Designing a minibinder against DarP

We start with a helical minibinder of 92 residues, set against the dual-action ribosomal maturation protein DarP from Bordetella avium. Every structure and outcome here is computed rather than measured, so treat effects on binding as educated guesses.

Our target: MSIPDTEIPVDDDGYDENGYDRPSKSQVKREMHALLDLGKQLIELSPERLRQLPLEERLYEAIRTAQRTTGREGRRRQIHFVGKLMRAAPADDIRRQLDVWENGSREETAAMHRLEGLRERLIADDEALTELLSRYPGADVQHLRAVIRAARKEAQQNAALLQGQEPQRKQYRALFQALKSLTQ

Our starting design: MSEEEKLRLFSEVLEELERILRERGDREKAEKMRRMARISRREFREQLAKQPEGAFAWNWMKLESYFEYFTSDEELLRRLREVLKRGYRRAS

The predicted pose of the binder on its target:
């Protein structure tokens, strides 16, 4: 066929020899950058978490070496080597596990923050205890009342402090510990 | 001390808390501290706008409870509490 094509065909047909899509040069560069970034994230993990990831021994050891390297040139070379090894890593499985940990960390922080808010309400508001007991019917009511009363007294004493004086915190901490035990 | 200076000092305290955990090799706890620090910094700014005189003391008490939430190591707790105490003295 000698008729010129108004659109020049690309050099590849978008498929490899097995029939799967062949990524473009721009896609390959973006994927390499993302793999390097993923490798850098792994360098920030604890050894305990690294052992939970599906890392081949060679990649695991490269990450550990990068974690221990302090010289600027040595560190740069080691980070680059990790990035190279990431090309064969199960990146989707690794990302899924990182997401699980991130979500779990957010949930833990939110739970702790809710406990702080509950403590503040219990110090300020008589009705907060009634609401708490409806959610936790097995709670030790006499213990909770005593700890709340002590924390309220401490808060009243702290309200009278002059600027710069250290607040008393023993009862405030005791109430938090009681709530942590109750709700966890 | 200006509002901006108080925010900077509080941020320095939070960064020191995270650094202590990283020095021990406890990267997971250091990340938890970083997350909590973002919340604490936001709340500190809000409290400065409402009740500037008590903002450090209030946030000190809340952070101390957080330490007890995620560790029972008494030596670590002592170190973290000392950072808070020094920050409070500098703000006073």
């Amino acid at each position: 066929m000698s008729i010129p094509d108004t659109e020049i065909p690309v050099d590849d047909d978008g498929y490899d020899e097995n029939g799967y899509d062949r990524p473009s040069k721009s896609q390959v560069k973006r994927e390499m950058h993302a793999l390097l970034d993923l490798g850098k994230q792994l360098i920030e993990l604890s050894p305990e978490r690294l052992r939970q990831l599906p890392l081949e021994e060679r990649l695991y050891e490269a990450i550990r070496t990068a974690q221990r390297t302090t010289g600027r040139e040595g560190r740069r070379r080691q980070i680059h080597f990790v990035g190279k090894l990431m090309r064969a890593a199960p990146a989707d499985d690794i990302r899924r596990q990182l997401d699980v940990w991130e979500n779990g960390s957010r949930e833990e922080t939110a739970a702790m923050h809710r406990l702080e808010g509950l403590r503040e309400r219990l110090i300020a508001d008589d009705e907060a205890l009634t609401e708490l007991l409806s959610r936790y019917p097995g709670a030790d009511v006499q213990h909770l009342r005593a700890v709340i009363r002590a924390a309220r007294k401490e808060a009243q004493q702290n309200a009278a402090l002059l600027q710069g004086q250290e607040p008393q915190r023993k009862q405030y901490r005791a109430l938090f510990q009681a709530l942590k035990s109750l709700t966890q | 001390m200006s509002e901006e200076e108080k925010l900077r000092l509080f941020s320095e305290v939070l960064e020191e808390l995270e650094r202590i955990l990283r020095e021990r090799g406890d990267r997971e706890k250091a990340e938890k501290m970083r997350r909590m620090a973002r919340i604490s910094r936001r709340e500190f700014r809000e409290q400065l706008a409402k009740q500037p005189e008590g903002a450090f003391a209030w946030n000190w008490m809340k952070l101390e409870s957080y330490f007890e939430y995620f560790t029972s190591d008494e030596e670590l707790l002592r170190r973290l509490r000392e950072v808070l105490k020094r920050g409070y003295r500098r703000a006073s």

The binder's second helix lies along target residues Glu102 to His113, its third meets the target around Met112, Arg169 and Phe176, and its fourth reaches the target loop at Gln165. Each round swaps binder residues in the baseline, meaning the best design so far.

Round 1. We put glutamate in place of Arg35, aspartate in place of Ser65, phenylalanine in place of Tyr69 and arginine in place of Lys85. The design scores far below the baseline, with no reliable pose to inspect. Arg35 had a salt bridge to target Glu102, so repulsion from the new glutamate is one possible cause.

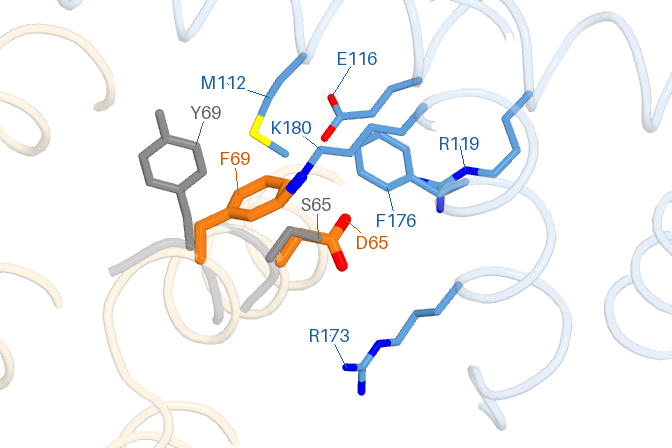
Phenylalanine in place of Tyr69 and aspartate in place of Ser65 near target Arg119 and Phe176, with the old binder overlaid on the new pose (old side chains gray, new orange, target blue). Throughout, dashed lines are the polar contacts of just the one model drawn; the text counts only contacts that most of the models share.

Round 2. With glycine in place of Arg27, tyrosine in place of Lys62 and tryptophan in place of Ser65, the design heavily underperforms in silico. Its placement is uncertain. Glycine cannot keep Arg27's hydrogen bond to the backbone of target Ile43, and tryptophan may be too bulky where serine bonded to target Arg119.

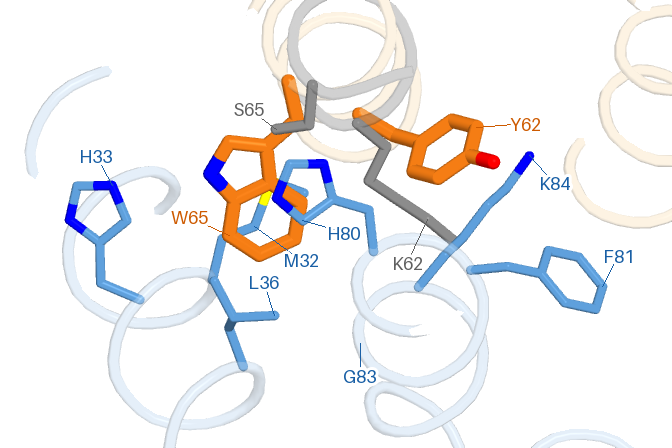
Tryptophan in place of Ser65 and tyrosine in place of Lys62, with target His33, His80 and Phe81 and the old binder overlaid on the new pose.

Round 3. Next come leucine in place of Lys32, alanine in place of Ser65, phenylalanine in place of Tyr69 and arginine in place of Tyr88. This scores far below the baseline and yields no trustworthy pose. The old residues supplied a salt bridge to target Glu108 and hydrogen bonds to target Arg119 and Gln165, but we cannot tell which matters.

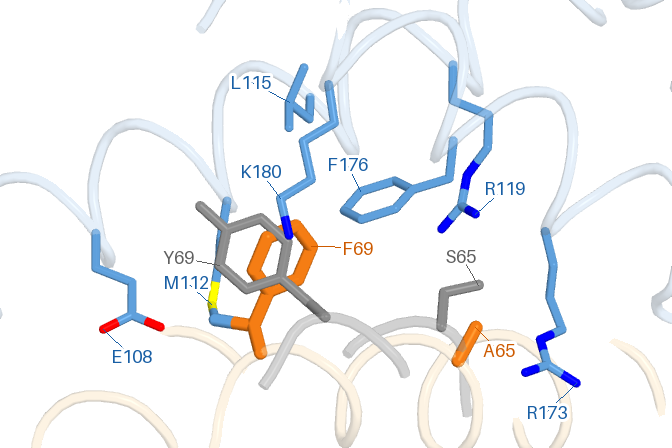
Phenylalanine in place of Tyr69 and alanine in place of Ser65, near target Met112, Arg119 and Phe176.

Round 4. Serine in place of Glu43, histidine in place of Tyr69 and asparagine in place of Tyr88 together score far below the baseline. The pose is unresolved. The tyrosines had rested against target Phe176 and Gln165 respectively, and smaller polar groups may cover those surfaces poorly. We still hold the starting design.

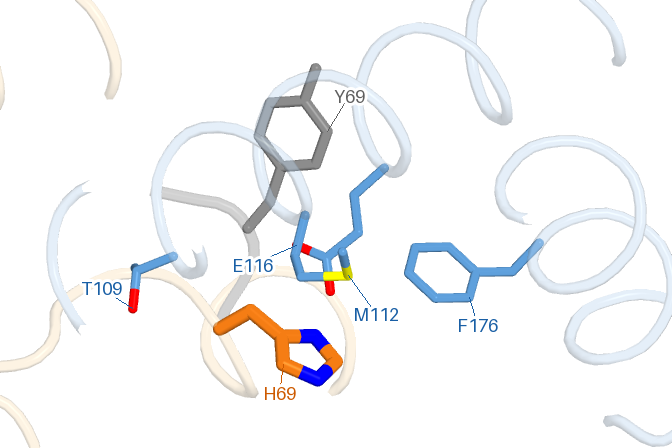
Histidine in place of Tyr69 near target Met112 and Phe176, with the old binder overlaid on the new pose.

Round 5. We try leucine in place of Lys6, tyrosine in place of Ser40 and phenylalanine in place of Tyr69. The design scores above the baseline, and all three carry forward. Where Ser40 had no lasting contact, Tyr40 reaches target Glu116, lying against it and forming a hydrogen bond. Phe69 stays on target Phe176, and Leu6 remains off the interface. The tyrosine's reach is a plausible source of the gain, though it is not tested alone.

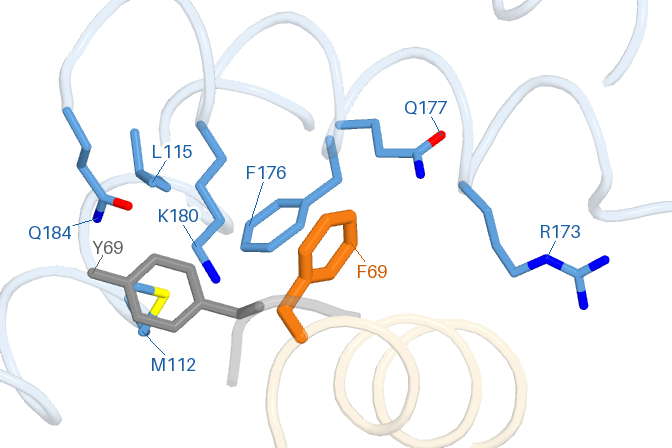
Phenylalanine in place of Tyr69, with target Phe176, Gln177 and Lys180.

Round 6. With tyrosine in place of Lys32, asparagine in place of Ile39 and methionine in place of Phe69, the design scores far below the new baseline. No dependable pose emerges. Ile39 had leaned on target His113 and Phe69 on target Phe176, so poorer nonpolar packing may contribute.

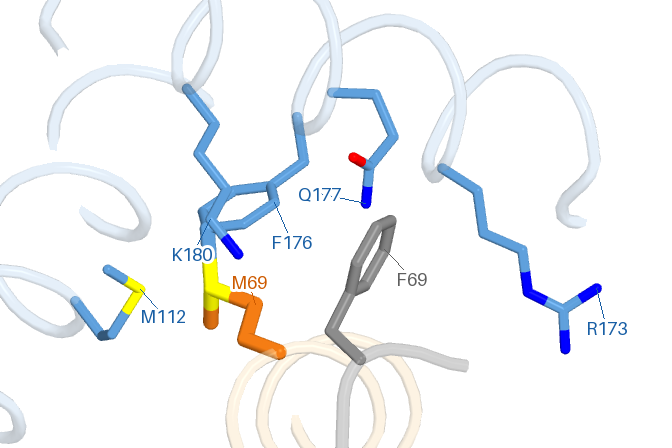
Methionine in place of Phe69, near target Met112, Phe176 and Lys180.

Round 7. Valine in place of Trp58, phenylalanine in place of Trp60 and tyrosine in place of Phe69 score about level with the baseline, which stays. Trp58 was only grazing the target, Phe60 keeps the contacts around target Pro167, and Tyr69 still covers target Phe176. Either ring seems acceptable at binder position 69, which points further toward Tyr40 in round 5.

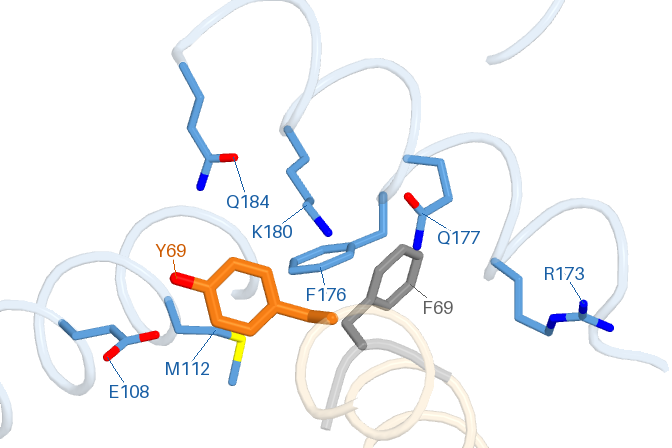
Tyrosine in place of Phe69, near target Met112, Phe176 and Lys180.

Round 8. Now take lysine in place of Glu28, aspartate in place of Trp60 and arginine in place of Tyr88. The design underperforms badly in silico and cannot be placed with confidence. Glu28 had paired with target Arg49, which lysine would be expected to repel, and both aromatic rings that lay against target Pro167 are gone.

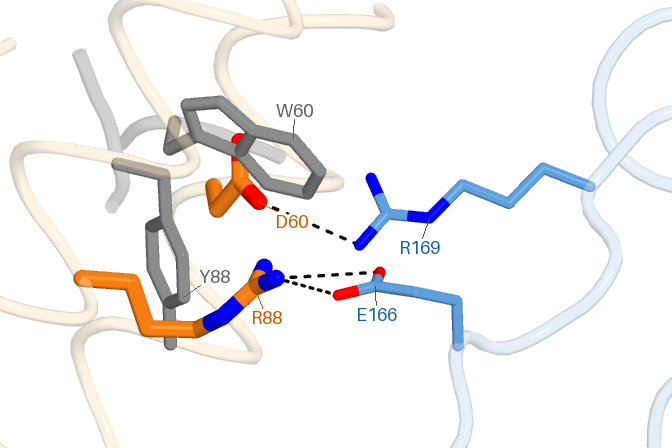
Arginine in place of Tyr88 and aspartate in place of Trp60 near target Glu166 and Arg169, with the old binder overlaid on the new pose.

Round 9. We put leucine in place of Lys32, phenylalanine in place of Arg35, serine in place of Met36 and glutamate in place of Arg38. This scores slightly above the baseline and replaces it. Salt bridges to target Glu108 and Glu102 give way to packing: Leu32 meets target Ser105 and Glu108, while Phe35 spreads from target Glu102 to Thr109. Ser36 hydrogen-bonds to target His113, and Glu38 hardly participates. Even a polar helix offers carbon surface, and covering it may offset the lost charge pairs.

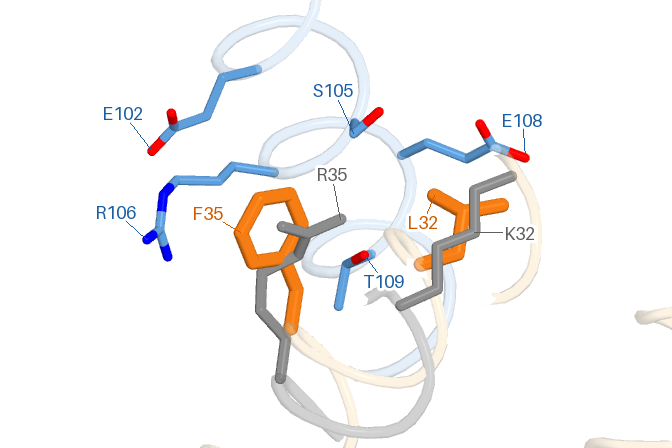
Phenylalanine in place of Arg35 and leucine in place of Lys32, along target Glu102, Ser105, Arg106, Glu108 and Thr109.

Round 10. Arginine in place of Leu32, glutamine in place of Ser36 and lysine in place of Trp60 score far below the baseline. Yet Arg32 and Lys60 form salt bridges, to target Glu108 and Glu166. The cost may lie nearby: residue 36 shifts its hydrogen bond from target His113 to Glu116, Tyr40 leaves that histidine, and Ser65 loses its bond to target Arg119. Added salt bridges do not guarantee a better prediction.

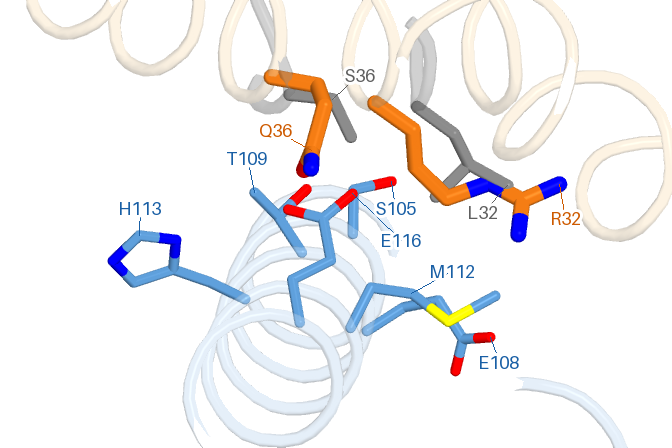
Arginine in place of Leu32 and glutamine in place of Ser36, near target Glu108, His113 and Glu116.

Round 11. With threonine in place of Ser65, phenylalanine in place of Tyr66 and arginine in place of Lys85, the design roughly ties the baseline and is not kept. Thr65 retains the hydrogen bond to target Arg119, and Phe66 still sits on target Met112. Arg85 pairs with target Glu166 but also approaches target Arg169, so attraction and repulsion may cancel.

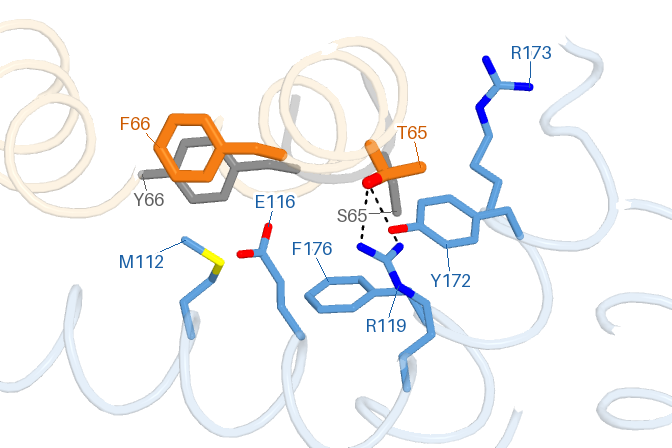
Threonine in place of Ser65 and phenylalanine in place of Tyr66, near target Met112, Arg119 and Tyr172.

Round 12. Next are arginine in place of Glu28, glutamate in place of Phe35 and serine in place of Tyr40. The design underperforms in silico by a wide margin. Despite some new polar contacts, Arg28 now faces target Arg49 and Glu35 faces target Glu102, both pairings of like charge. Ser40 also falls short of target Glu116. Any of these could contribute.

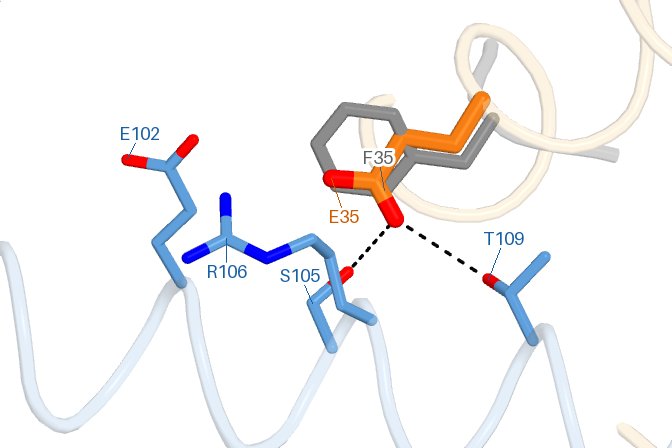
Glutamate in place of Phe35, with target Glu102, Ser105 and Thr109.

Round 13. Glutamate in place of Ile39, serine in place of Tyr40 and aspartate in place of Trp58 score far below the baseline. Glu39 gains a hydrogen bond to target His113, but Ser40 merely brushes that ring. Asp58 gives up tryptophan's hydrogen bond to target Glu120 and most of its contact with target Tyr172. Losing two large aromatics probably outweighs the new bond.

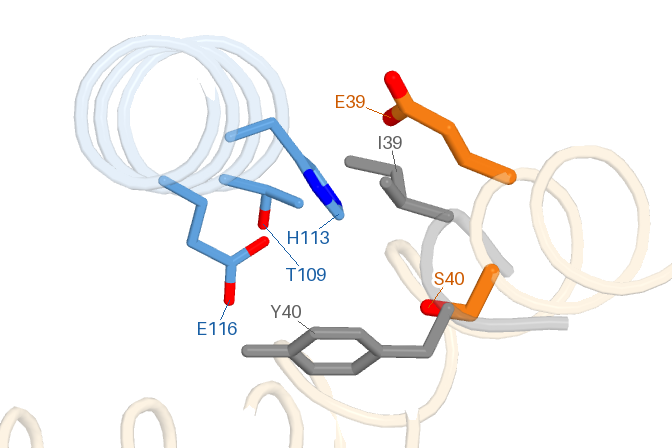
Serine in place of Tyr40 and glutamate in place of Ile39, near target Thr109, His113 and Glu116.

Round 14. We try tryptophan in place of Arg27, leucine in place of Trp60 and asparagine in place of Lys85. The result scores on a par with the baseline, which we keep. Trp27 trades contacts at target Ile43 through Leu45 for target Ser46, Leu60 lets go of target Pro167, and residue 85 remains marginal. These positions look forgiving.

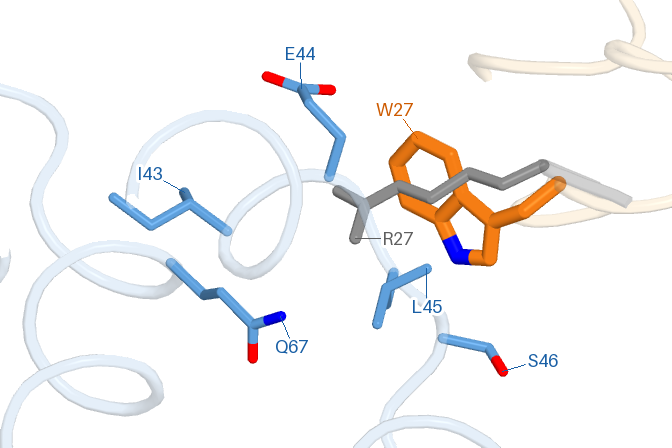
Tryptophan in place of Arg27, beside target Ile43 through Ser46.

Round 15. With lysine in place of Leu32, arginine in place of Phe35 and serine in place of Tyr40, the design scores far below the baseline. The original salt bridges return, though Arg35 sits near target Arg106, and Ser40 loses the tyrosine's hold on target His113 and Glu116. Since the design with Lys32 and Arg35 was only slightly behind in round 9, losing Tyr40 is the likeliest explanation.

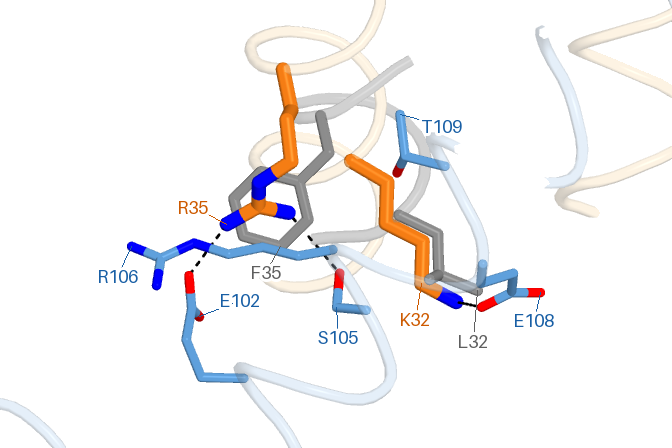
Arginine in place of Phe35 and lysine in place of Leu32, near target Glu102, Arg106 and Glu108.

Round 16. Now take glycine in place of Ala37, threonine in place of Ser65 and arginine in place of Lys85. The design outperforms the baseline in silico, and we keep all three. Thr65 exchanges serine's bond to target Arg119 for contact with target Arg169, while neither Gly37 nor Arg85 steadily touches the target. Elsewhere, binder Arg27 pairs with target Glu102, and the backbone of binder Ala91 bonds to target Gln163. Round 11 shared two of these swaps without a gain, so glycine may act indirectly, but the contacts do not settle it.

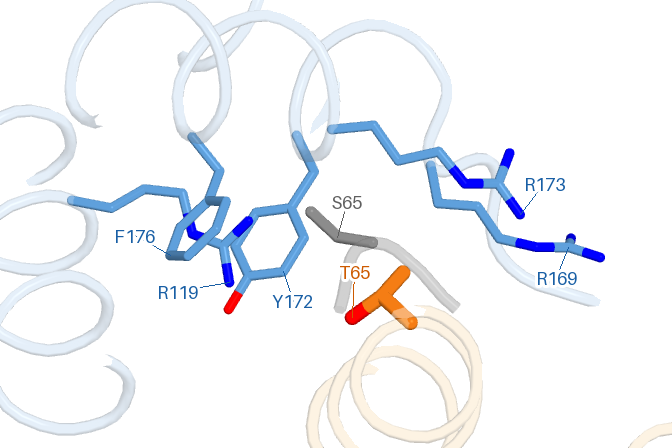
Threonine in place of Ser65, among target Arg119, Arg169 and Tyr172.

Round 17. Aspartate in place of Ser11, methionine in place of Trp60, phenylalanine in place of Tyr66 and leucine in place of Phe70 score about even with the baseline and are set aside. Of these positions, only 66 consistently meets the target. Its ring stays on target Met112, suggesting again that the hydroxyl is dispensable.

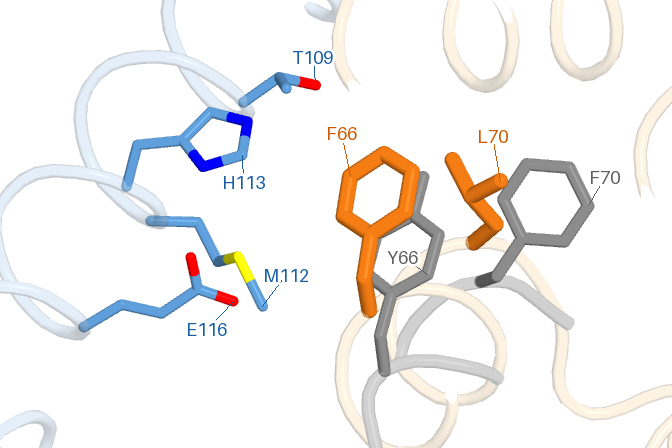
Phenylalanine in place of Tyr66 and leucine in place of Phe70, with target Thr109 and Met112.

Round 18. We put proline in place of Gly25, phenylalanine in place of Met61, serine in place of Thr65 and glutamate in place of Arg78. The design scores much like the baseline, which stands. The pose shifts, but Phe61 covers target Pro167, Arg169 and Tyr172 as methionine did, and Ser65 settles against target Tyr172 and Arg173. Pro25 only skims the target and Glu78 stays clear, so the exchange appears even.

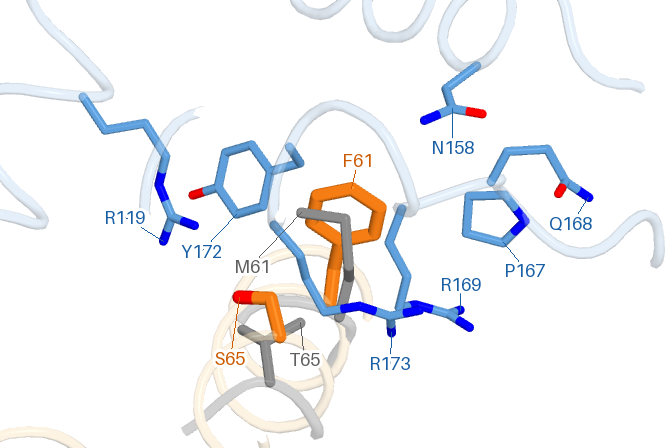
Phenylalanine in place of Met61 and serine in place of Thr65, near target Pro167, Arg169, Tyr172 and Arg173.

The best design is therefore that of round 16, which also carries the swaps from rounds 5 and 9. It scores far above the start, with moderate confidence in its predicted interface.

Our final design: MSEEELLRLFSEVLEELERILRERGDREKAELMRFSGEIYRREFREQLAKQPEGAFAWNWMKLETYFEFFTSDEELLRRLREVLRRGYRRAS

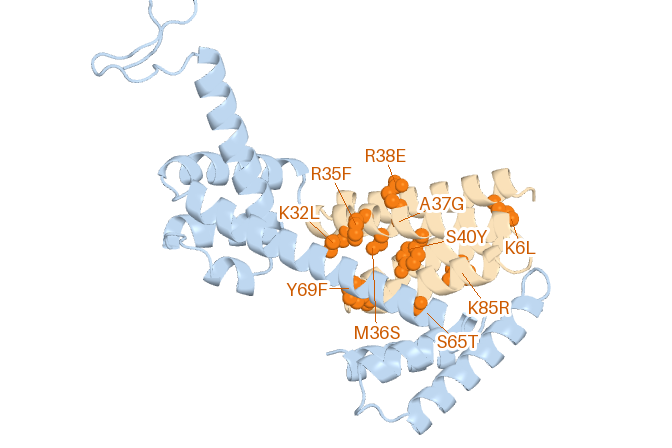
The whole final complex, with the target pale blue, the binder pale orange and side chains that differ from the start as orange spheres.

So what does this target want? On the binder's second helix, the predictions favor tyrosine at 40, reaching target His113 and Glu116. Every design that returns it to serine falls sharply, though always alongside other swaps. Ser36 and Ile39 flank the same histidine, nonpolar Leu32 and Phe35 belong to a slightly favored set, and an acid at 28 complements target Arg49.

Further along, the favored design places Trp58 by target Glu120 and Tyr172, and Tyr88 on the target's Gln165 loop. Binder Glu64 and Glu68, never varied, pair with target Arg169 and Arg173. The predictions accept methionine or phenylalanine at binder position 61, a small hydroxyl side chain at 65, and tyrosine or phenylalanine at 66 and 69, with more freedom at 27, 60 and 85.

Judging from combined swaps, they disfavor like charges facing target Arg49 or Glu102, a bulky or acidic residue at binder position 65, and giving up the large rings at 69 or 88. Above all, they favor keeping target His113 and Glu116 covered over adding salt bridges elsewhere.